Student: The target is leucine--tRNA ligase from Euteleostomi: QASERVILHCAEYEDAVATLSIMLAPMAPHIASEIWKGLSHIPNKLCTHHRWDLDVLQQPWPTVDPEYLQQPDIVDMTVLINNKFCGKVGVPQQVARDAEVIRELVLQSKLGSEYLQGRTITKFFLSPRTALVNFLVQE

The starting antibody Fv, numbered sequentially along each chain, is: VH: EVQLVQSGAEVKKPGESLRISCKGSGYSFTDYIITWVRQMPGKGLEWMGRIIPKIGVTNYSPSFQGHVTISADKSISTAYLQWSSLKASDTAMYYCARDREQFGPGFGYWGQGTLVTVSS VL: DIQMTQSPSSLSASVGDRVTITCRASQSIGDELNWYQQKPGKAPKLLIYAASNLQSGVPSRFSGSGSGTDFTLTISSLQPEDFATYYCQQEYYVGRFTFGQGTKVEIK

Modelled complex:
């Protein structure tokens, strides 16, 4: 929907780059200062909580948005291997429909380490509506 | 023809246990999810939870987690909803429903409902 | 949770009228919305699945539209047998499906 140009000029993108520069400054102050200087010269600032008239090292350390401190809803995803129930893996609701993220979360879980490590996965199916994933494996 | 037939109406007192049933016929029972839906008198529909009968896995709405138990007996194509200790607020109509198609959207088939009345 | 808000909560209309019921989701649910009809003393009946697909056996005067947060059920020419309460229901939020509060349609 939004163009690439709109995404690059949105307040969230501007804030993310600014915040990264602040966090980078203790480790790479010259690079962080250059990024900040570039950002501070862009007219019509969308984020007003940064002190754009000051250098990056003079910025307060970023704080966590209180929304991110809320506990995520956890969904117990049912894991099948070759159509047989193997166990459940808890995942955040926010990623419960993302097949690539779910695949990696299951592979890195204790269940994945015990039952999927070293096996060739030929297909992976995610059914978000049924909270179910199915790994088809060789052997 | 696909049918879901529920057990009959119940009149109970607070604190009593209860199990109501939903028998599926006309289809392969274990291939479809069974969902339970509550409707309090004069109120709308509430999703309570569901069971995947083939593997026995359940999911519950947070409002019902710990208060009810959903189970199934594959050998007789029957799903169950049960309470260990009824409350007056459990007075409601309870429906079972089957998905329209395997892994597809919509509750396409519904039982006739079981009225549960819990009063002192 | 995703809250589903229906409008209006009730309405009265004459046979032949075009009736429109709306359903708004508290966050985007794509097209994962269903519509049900429930007559007094009866189980709900699926009308529309996945926003716009008409369930087998449902009269063509019923249609669904919308995506994202705003959805509409339309009855193009209201009939006497359409006296009922209509519910929307989302299936997007994994493990927590929710229904709207219902819209009661009365026939004059």
């Amino acid at each position: 929907q939004a163009s690439e140009r709109v995404i690059l000029h949105c307040a969230e993108y501007e804030d993310a780059v600014a915040t990264l520069s602040i966090m980078l400054a203790p480790m790479a102050p010259h690079i962080a200062s250059e990024i900040w200087k570039g950002l501070s010269h862009i007219p019509n600032k969308l984020c007003t909580h940064h002190r754009w008239d000051l250098d990056v090292l003079q910025q307060p350390w970023p704080t966590v948005d209180p929304e991110y401190l809320q506990q995520p809803d956890i969904v117990d995803m049912t894991v099948l291997i070759n159509n047989k129930f193997c166990g459940k893996v808890g995942v955040p609701q926010q990623v419960a429909r993302d097949a690539e993220v779910i695949r990696e979360l299951v592979l890195q879980s204790k269940l994945g380490s015990e039952y999927l490590q070293g096996r060739t996965i030929t297909k992976f199916f995610l059914s978000p509506r049924t909270a179910l994933v199915n790994f088809l494996v060789q052997e | 023809e696909v049918q879901l037939v529920q057990s009959g109406a119940e009149v109970k007192k607070p604190g009593e246990s209860l199990r109501i049933s939903c028998k599926g016929s006309g289809y392969s029972f274990t291939d479809y999810i069974i969902t339970w839906v509550r409707q309090m008198p004069g109120k709308g529909l509430e999703w309570m939870g569901r069971i995947i009968p083939k593997i026995g896995v359940t999911n519950y709405s947070p409002s019902f987690q710990g208060h009810v138990t959903i189970s199934a007996d594959k050998s007789i194509s029957t799903a169950y909803l049960q309470w260990s200790s009824l409350k007056a607020s459990d007075t409601a109509m309870y429906y079972c429903a089957r998905d329209r198609e395997q892994f597809g959207p919509g509750f396409g088939y519904w039982g006739q409902g079981t009225l549960v009345t819990v009063s002192s | 949770d995703i809250q589903m808000t229906q409008s209006p909560s009730s309405l009265s209309a004459s046979v032949g009228d075009r009736v429109t019921i709306t359903c708004r989701a508290s966050q985007s649910i794509g097209d994962e919305l269903n519509w049900y009809q429930q007559k007094p003393g009866k189980a709900p009946k699926l009308l529309i699945y996945a926003a716009s697909n008409l369930q087998s056996g449902v009269p063509s005067r019923f249609s669904g539209s919308g995506s994202g947060t705003d959805f509409t059920l339309t009855i193009s020419s209201l009939q006497p047998e359409d006296f009922a309460t209509y519910y929307c229901q989302q299936e997007y939020y994994v493990g927590r499906f929710t229904f709207g509060q219902g819209t009661k349609v009365e026939i004059k």

Tutor: Every structure and binding change here is a model's prediction, not an observation.

Student: Is the predicted effect of VL G30E on affinity positive, negative, or null?

Tutor: Strongly negative, by prediction. Gly30 in CDR-L1 has no steady contact with the target, and with Glu the complex cannot be placed reliably. No contact explains this, though the loop may need glycine's flexibility.

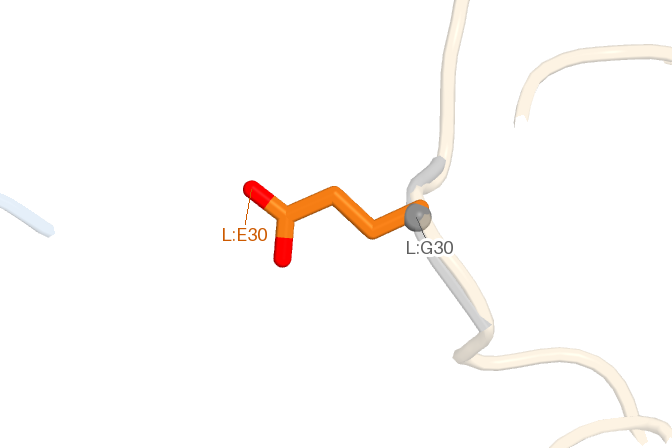
VL G30E is overlaid on the earlier pose, with no target residue near enough to draw; close-ups show old side chains gray, new ones orange and the target blue. Each close-up shows one of several predicted models, with close polar atoms joined by dashes; only those that persist from model to model count as bonds in the text.

Student: Would VH V57R be expected to hurt the binder's grip?

Tutor: Yes, predicted binding weakens greatly. Val57 in CDR-H2 rests against the target's Thr78 and Phe85, while Arg leaves the pose uncertain. A long, charged side chain probably suits that largely nonpolar patch poorly.

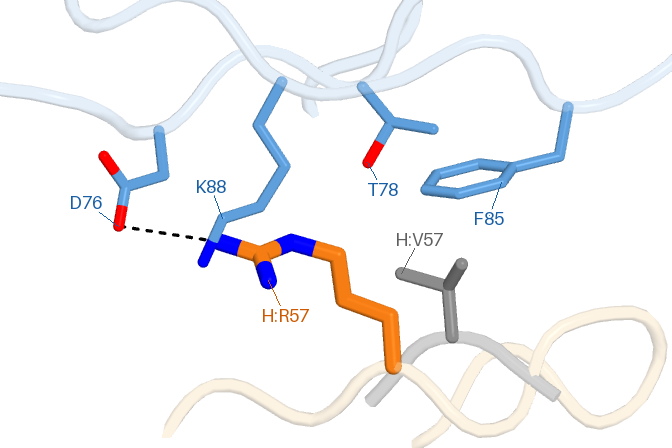
VH V57R is shown with target Asp76, Thr78, Phe85 and Lys88.

Student: If the running best acquires VH G56L + VL V94A + VL G95L, which way does predicted binding move?

Tutor: Sharply upward in the model, making this the running best. In CDR-L3, Val94 touched the target's Val75, Ala96, Arg97, Pro128 and Ala131. Ala94 retains just the Ala131 contact and the backbone hydrogen bond to target Gln93, but Leu95 now lies against Val75 and Ala131, which glycine did not. VH position 56 has no steady contact either way, and VH Arg50 stops packing against target Thr130. This design alone cannot apportion the credit.

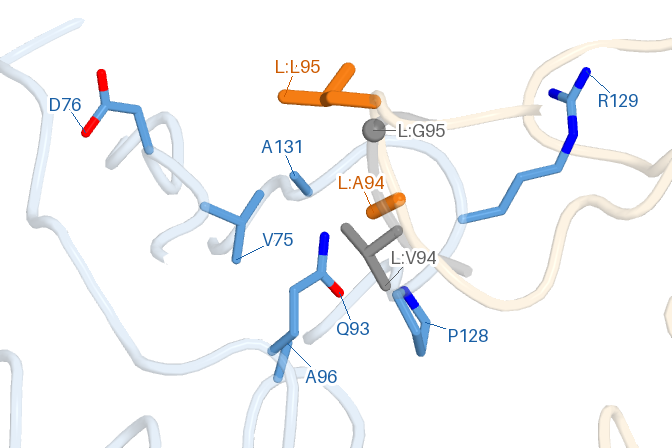
VL V94A + G95L is shown with target Val75, Gln93, Ala96, Pro128 and Ala131.

Student: Relative to the running best, would VL L95T be expected to raise or lower binding?

Tutor: Lower it, most likely by a lot. Thr only grazes the target's Val75 and leaves Ala131. VL Ala94 gains contact with target Arg129 but loses its hydrogen bond to Gln93. The patch seems to need leucine's hydrophobic reach.

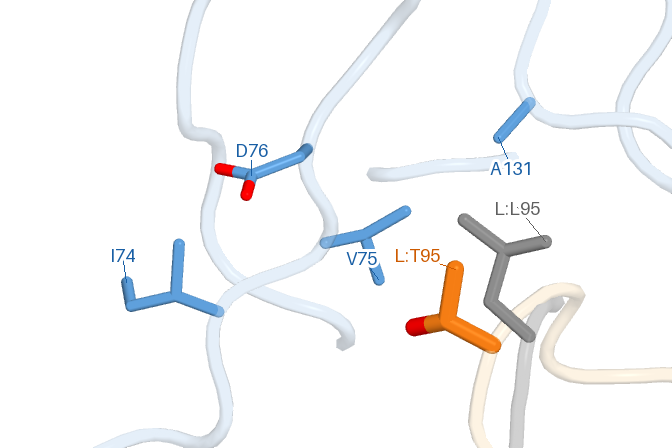
VL L95T is shown with target Ile74, Val75, Asp76 and Ala131.

Student: Does VL Y93R reduce the computed affinity?

Tutor: Yes, predicted affinity falls steeply. Tyr and Arg at this CDR-L3 position both lean on the target's Gln93, so the contacts don't explain the drop.

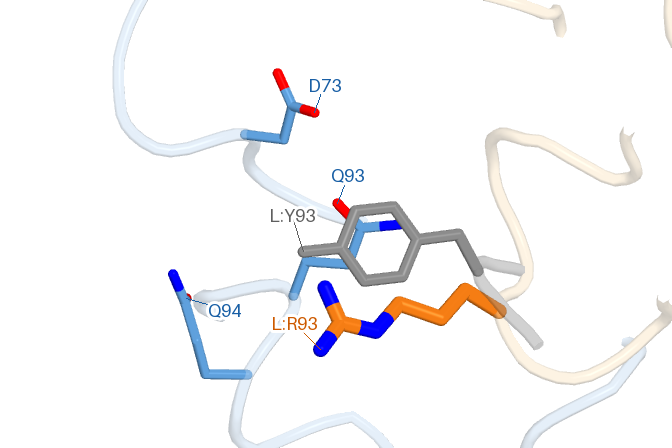
VL Y93R is shown with target Asp73, Gln93 and Gln94.

Student: What is the effect of VH P105A + VL Y93F + VL A94D?

Tutor: Very negative, the model says, with no dependable pose. Pro105 in CDR-H3 only brushed target Arg129, while VL Tyr93 met Gln93 and VL Ala94 met Gln93 and Ala131. Burying Asp beside Ala131 could be costly, but no mutation can be singled out.

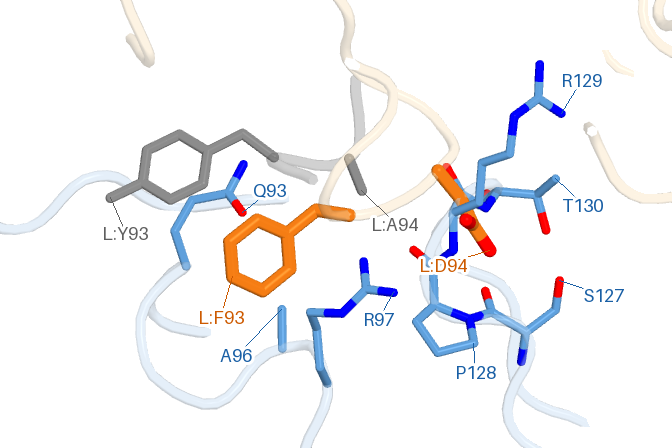
VL Y93F + A94D is overlaid on the earlier pose, with target Gln93, Ala96, Arg97 and Pro128.

Student: Would VL Y92V hurt the modelled grip?

Tutor: Yes, it is expected to weaken binding. Tyr92 in CDR-L3 lies against the target's Arg97 and hydrogen-bonds to it through its own backbone. Val loses that bond and merely skims Arg97 and Gln93. A new contact between VL Tyr93 and target Asp73 doesn't compensate.

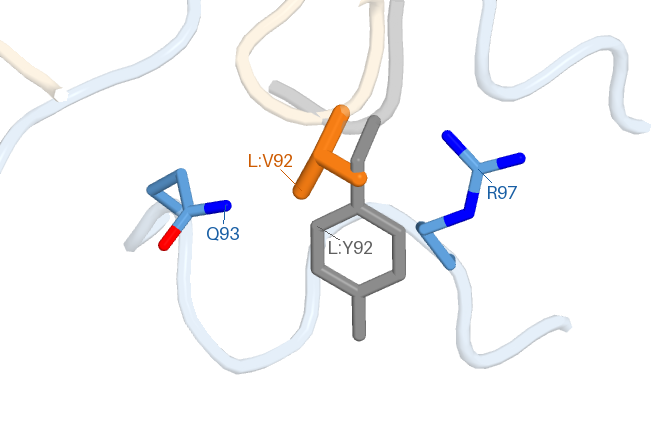
VL Y92V is shown with target Gln93 and Arg97.

Student: If the running best acquires VL A94V, where is binding expected to go?

Tutor: Downward, most likely. Restoring Val adds contacts with the target's Val75, Ala96 and Pro128 and keeps those with Gln93 and Ala131. More contact isn't always better: beside VL Leu95, a branched side chain may crowd the site.

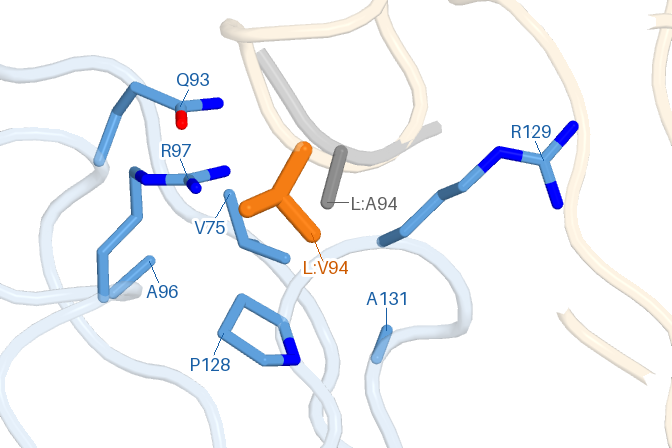
VL A94V is shown with target Val75, Gln93, Ala96, Pro128 and Ala131.

Student: Would VL Y93S + A94S + L95G be predicted to raise or lower binding?

Tutor: Lower it greatly, by prediction. Ser93 hydrogen-bonds to target Gln93, and Ser94 trades its bond to Gln93 for one to Pro128's backbone. Gly95 gives up Val75 and scarcely reaches Ala131. At target Thr130, VH Arg50 regains packing and VH Phe103 loses it. Removing leucine is a plausible cause, given L95T, but isn't isolated.

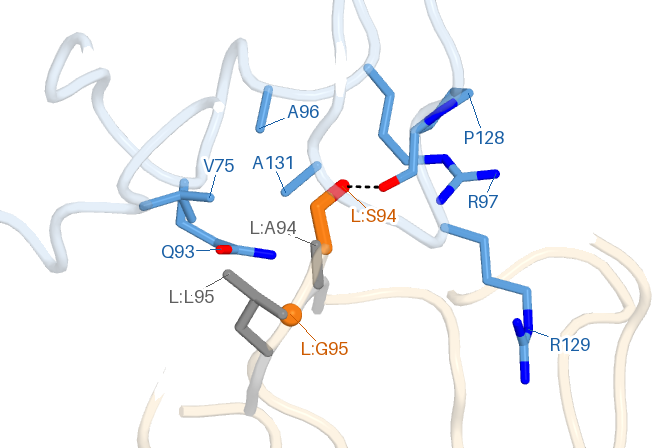
VL A94S + L95G is shown with target Val75, Gln93, Pro128, Arg129 and Ala131.

Student: Does VH F103A + VH F107W + VL Y93D reduce predicted affinity?

Tutor: Yes, computed affinity drops heavily, and no reliable pose emerges. The design removes the rings that met target Thr130 (Phe103, in CDR-H3) and Gln93 (Tyr93), and enlarges Phe107 at the edge of Arg129. Any of these might contribute.

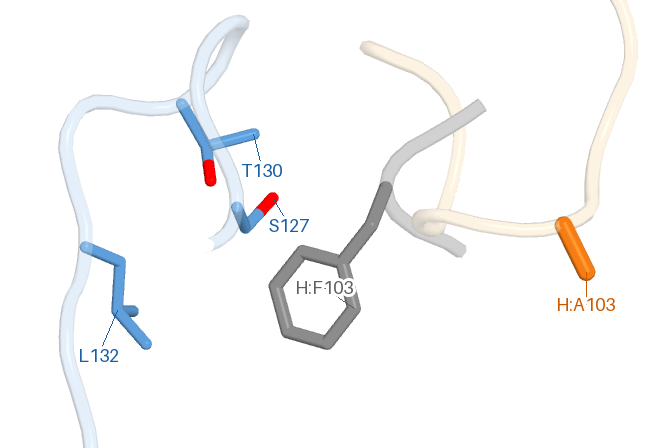
VH F103A is overlaid on the earlier pose, with target Ser127, Thr130 and Leu132.

Student: Is the effect of VL Y92F positive, negative, or null?

Tutor: About null in the prediction, so Tyr stays. Phe keeps both the packing and the backbone hydrogen bond with target Arg97, suggesting the hydroxyl is dispensable.

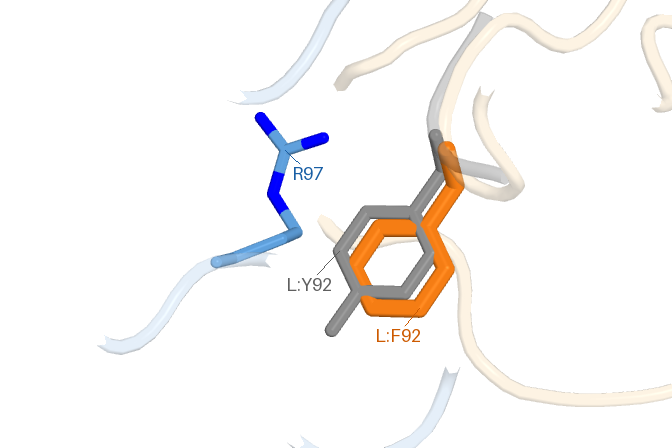
VL Y92F is shown with target Arg97.

Student: Would VH G106E be expected to hurt the grip?

Tutor: Yes, severely, according to the model. Gly106 in CDR-H3 sits at the fringe of target Arg129. Glu only grazes Arg129 and Thr130, while Arg129 loses its salt bridge to VH Asp99 and its hydrogen bond to VH Gly104's backbone. Despite the complementary charge, the added side chain seems to disturb the loop holding that arginine.

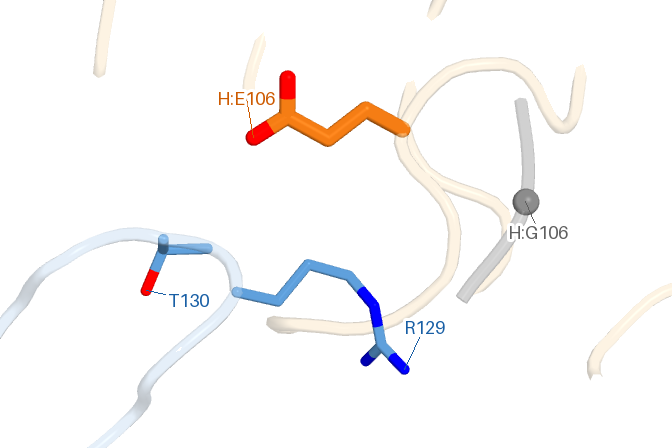
VH G106E is shown with target Arg129 and Thr130, the old binder overlaid on the new pose.

Student: With VH I55V + VL E32D + VL A94V, which way does computed binding move?

Tutor: Downward, the model predicts. Val55 in CDR-H2 still meets target Phe85. Asp32 in CDR-L1 keeps the salt bridge to Arg97 but not Glu's packing. Val94 again spreads onto Val75, Ala96 and Pro128, and VL Leu95 loses Val75, consistent with crowding. Since A94V is unfavorable alone, the other mutations are hard to judge.

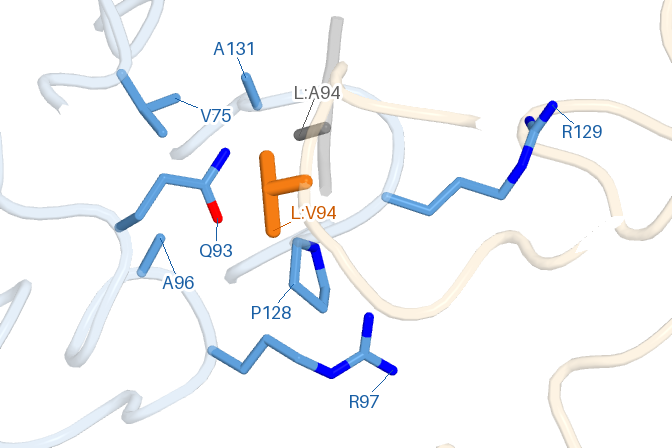
VL A94V is shown with target Val75, Gln93, Ala96, Pro128 and Ala131.

Student: Would VH F107W by itself be expected to raise or lower binding?

Tutor: Lower it, the model predicts. Either ring makes only glancing contact with target Arg129, but with Trp, VH Gly104 loses its bond to Arg129 and VH Phe103 leaves Thr130. VH Arg100 also comes near Arg129, pairing like charges. The larger ring probably reshapes CDR-H3.

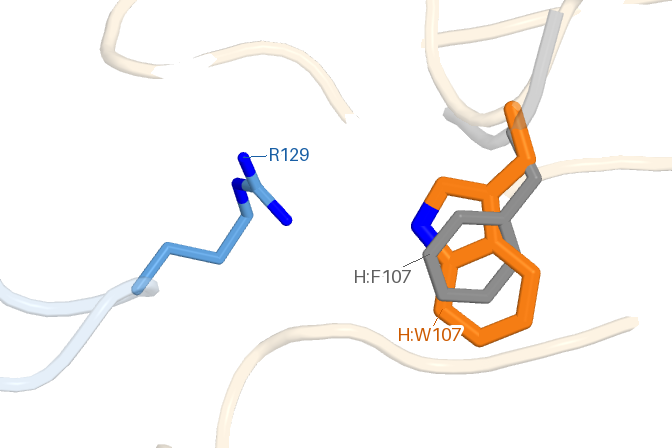
VH F107W is shown with target Arg129.

Student: Does VL Y92S reduce the modelled affinity?

Tutor: Yes, predicted affinity decreases. Ser keeps the backbone hydrogen bond to target Arg97 but not the packing. With Phe tolerated and Val and Ser faring worse, an aromatic face against the arginine appears to be what counts.

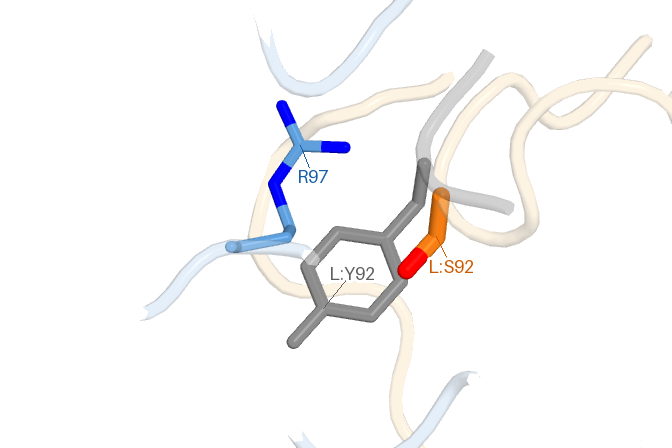
VL Y92S is shown with target Arg97.

Student: Is the effect of VH R50L positive, negative, or null?

Tutor: Positive by prediction, and it becomes the running best. Arg50 in CDR-H2 hydrogen-bonded to the backbone of target Thr130, whereas Leu has no steady contact, and VH Phe103 leaves Thr130 too. However, VL Leu95 now touches Thr130 and forms a backbone-to-backbone bond with Arg129, and VH Asn59 hydrogen-bonds to target Lys88. Removing a bulky charge may let these neighbors settle closer.

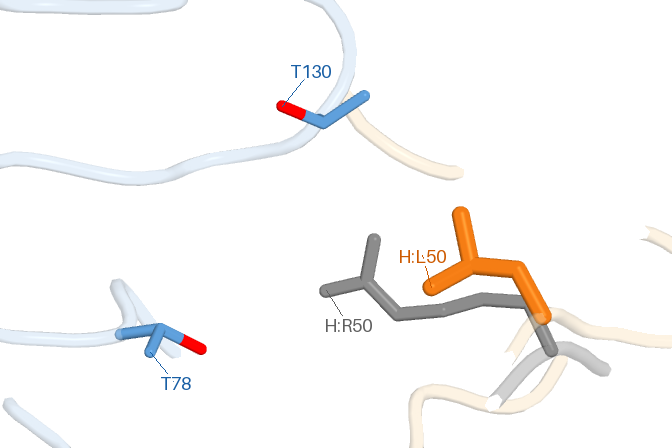
VH R50L is shown with target Thr78 and Thr130.

Student: Would VL Y93S be expected to hurt the grip?

Tutor: No, it is predicted to improve it, and it is carried forward. Ser replaces Tyr's packing on target Gln93 with a hydrogen bond, and VH Val57 regains contact with Thr78. A small polar group seems to suit that glutamine better than bulky Tyr or Arg. The earlier design with Ser93, which fared far worse, also had VL Ser94, VL Gly95 and VH Arg50, which may have masked the benefit.

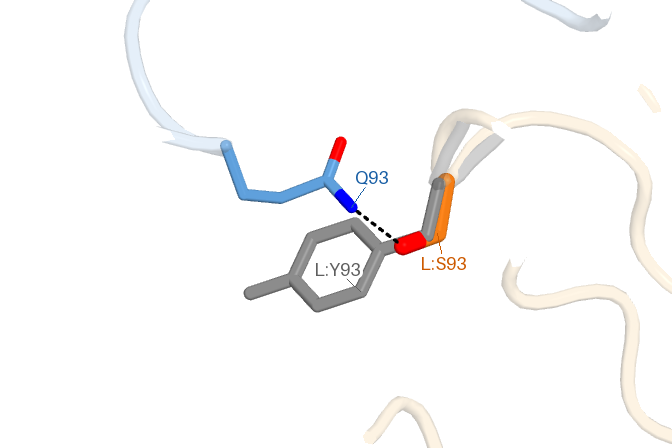
VL Y93S is shown with target Gln93.

Student: Which design is best overall?

Tutor: That last one, with VH R50L + G56L and VL Y93S + V94A + G95L. It has a confidently modelled interface and is predicted to bind far better than the start: VH: EVQLVQSGAEVKKPGESLRISCKGSGYSFTDYIITWVRQMPGKGLEWMGLIIPKILVTNYSPSFQGHVTISADKSISTAYLQWSSLKASDTAMYYCARDREQFGPGFGYWGQGTLVTVSS VL: DIQMTQSPSSLSASVGDRVTITCRASQSIGDELNWYQQKPGKAPKLLIYAASNLQSGVPSRFSGSGSGTDFTLTISSLQPEDFATYYCQQEYSALRFTFGQGTKVEIK

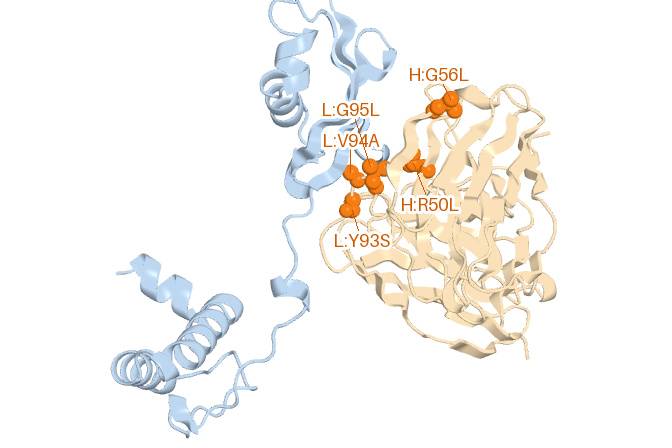
The whole final complex is shown with the target pale blue, the binder pale orange and the mutated side chains as orange spheres.

Student: What does this target want from a binder?

Tutor: The predictions favor a closely fitted CDR-L3: an aromatic ring at VL 92 against target Arg97, a small hydrogen-bonding Ser at VL 93 for Gln93, Ala at VL 94, and hydrophobic Leu at VL 95 over Val75, Thr130 and Ala131.

The favored design also pairs charges, though their individual worth is untested: VH Asp99 and VL Glu91 with target Arg129, VL Glu32 with Arg97, and VL Arg96 with Asp73. VH Gly104 and VL Phe97 further enclose Arg129. Nonpolar VH Ile55 and Val57 cover target Phe85, VH Ile33 meets Thr130, and VH Phe103 ends up against Phe125. Leu is preferred to Arg at VH 50, while VH Leu56 has no demonstrated role.

The predictions disfavor losing the ring at VL 92, shrinking VL 95, putting Val beside Leu95, and adding bulk at VH 106 or 107. They also argue against Arg at VH 57 or VL 93, and against Glu at VL 30.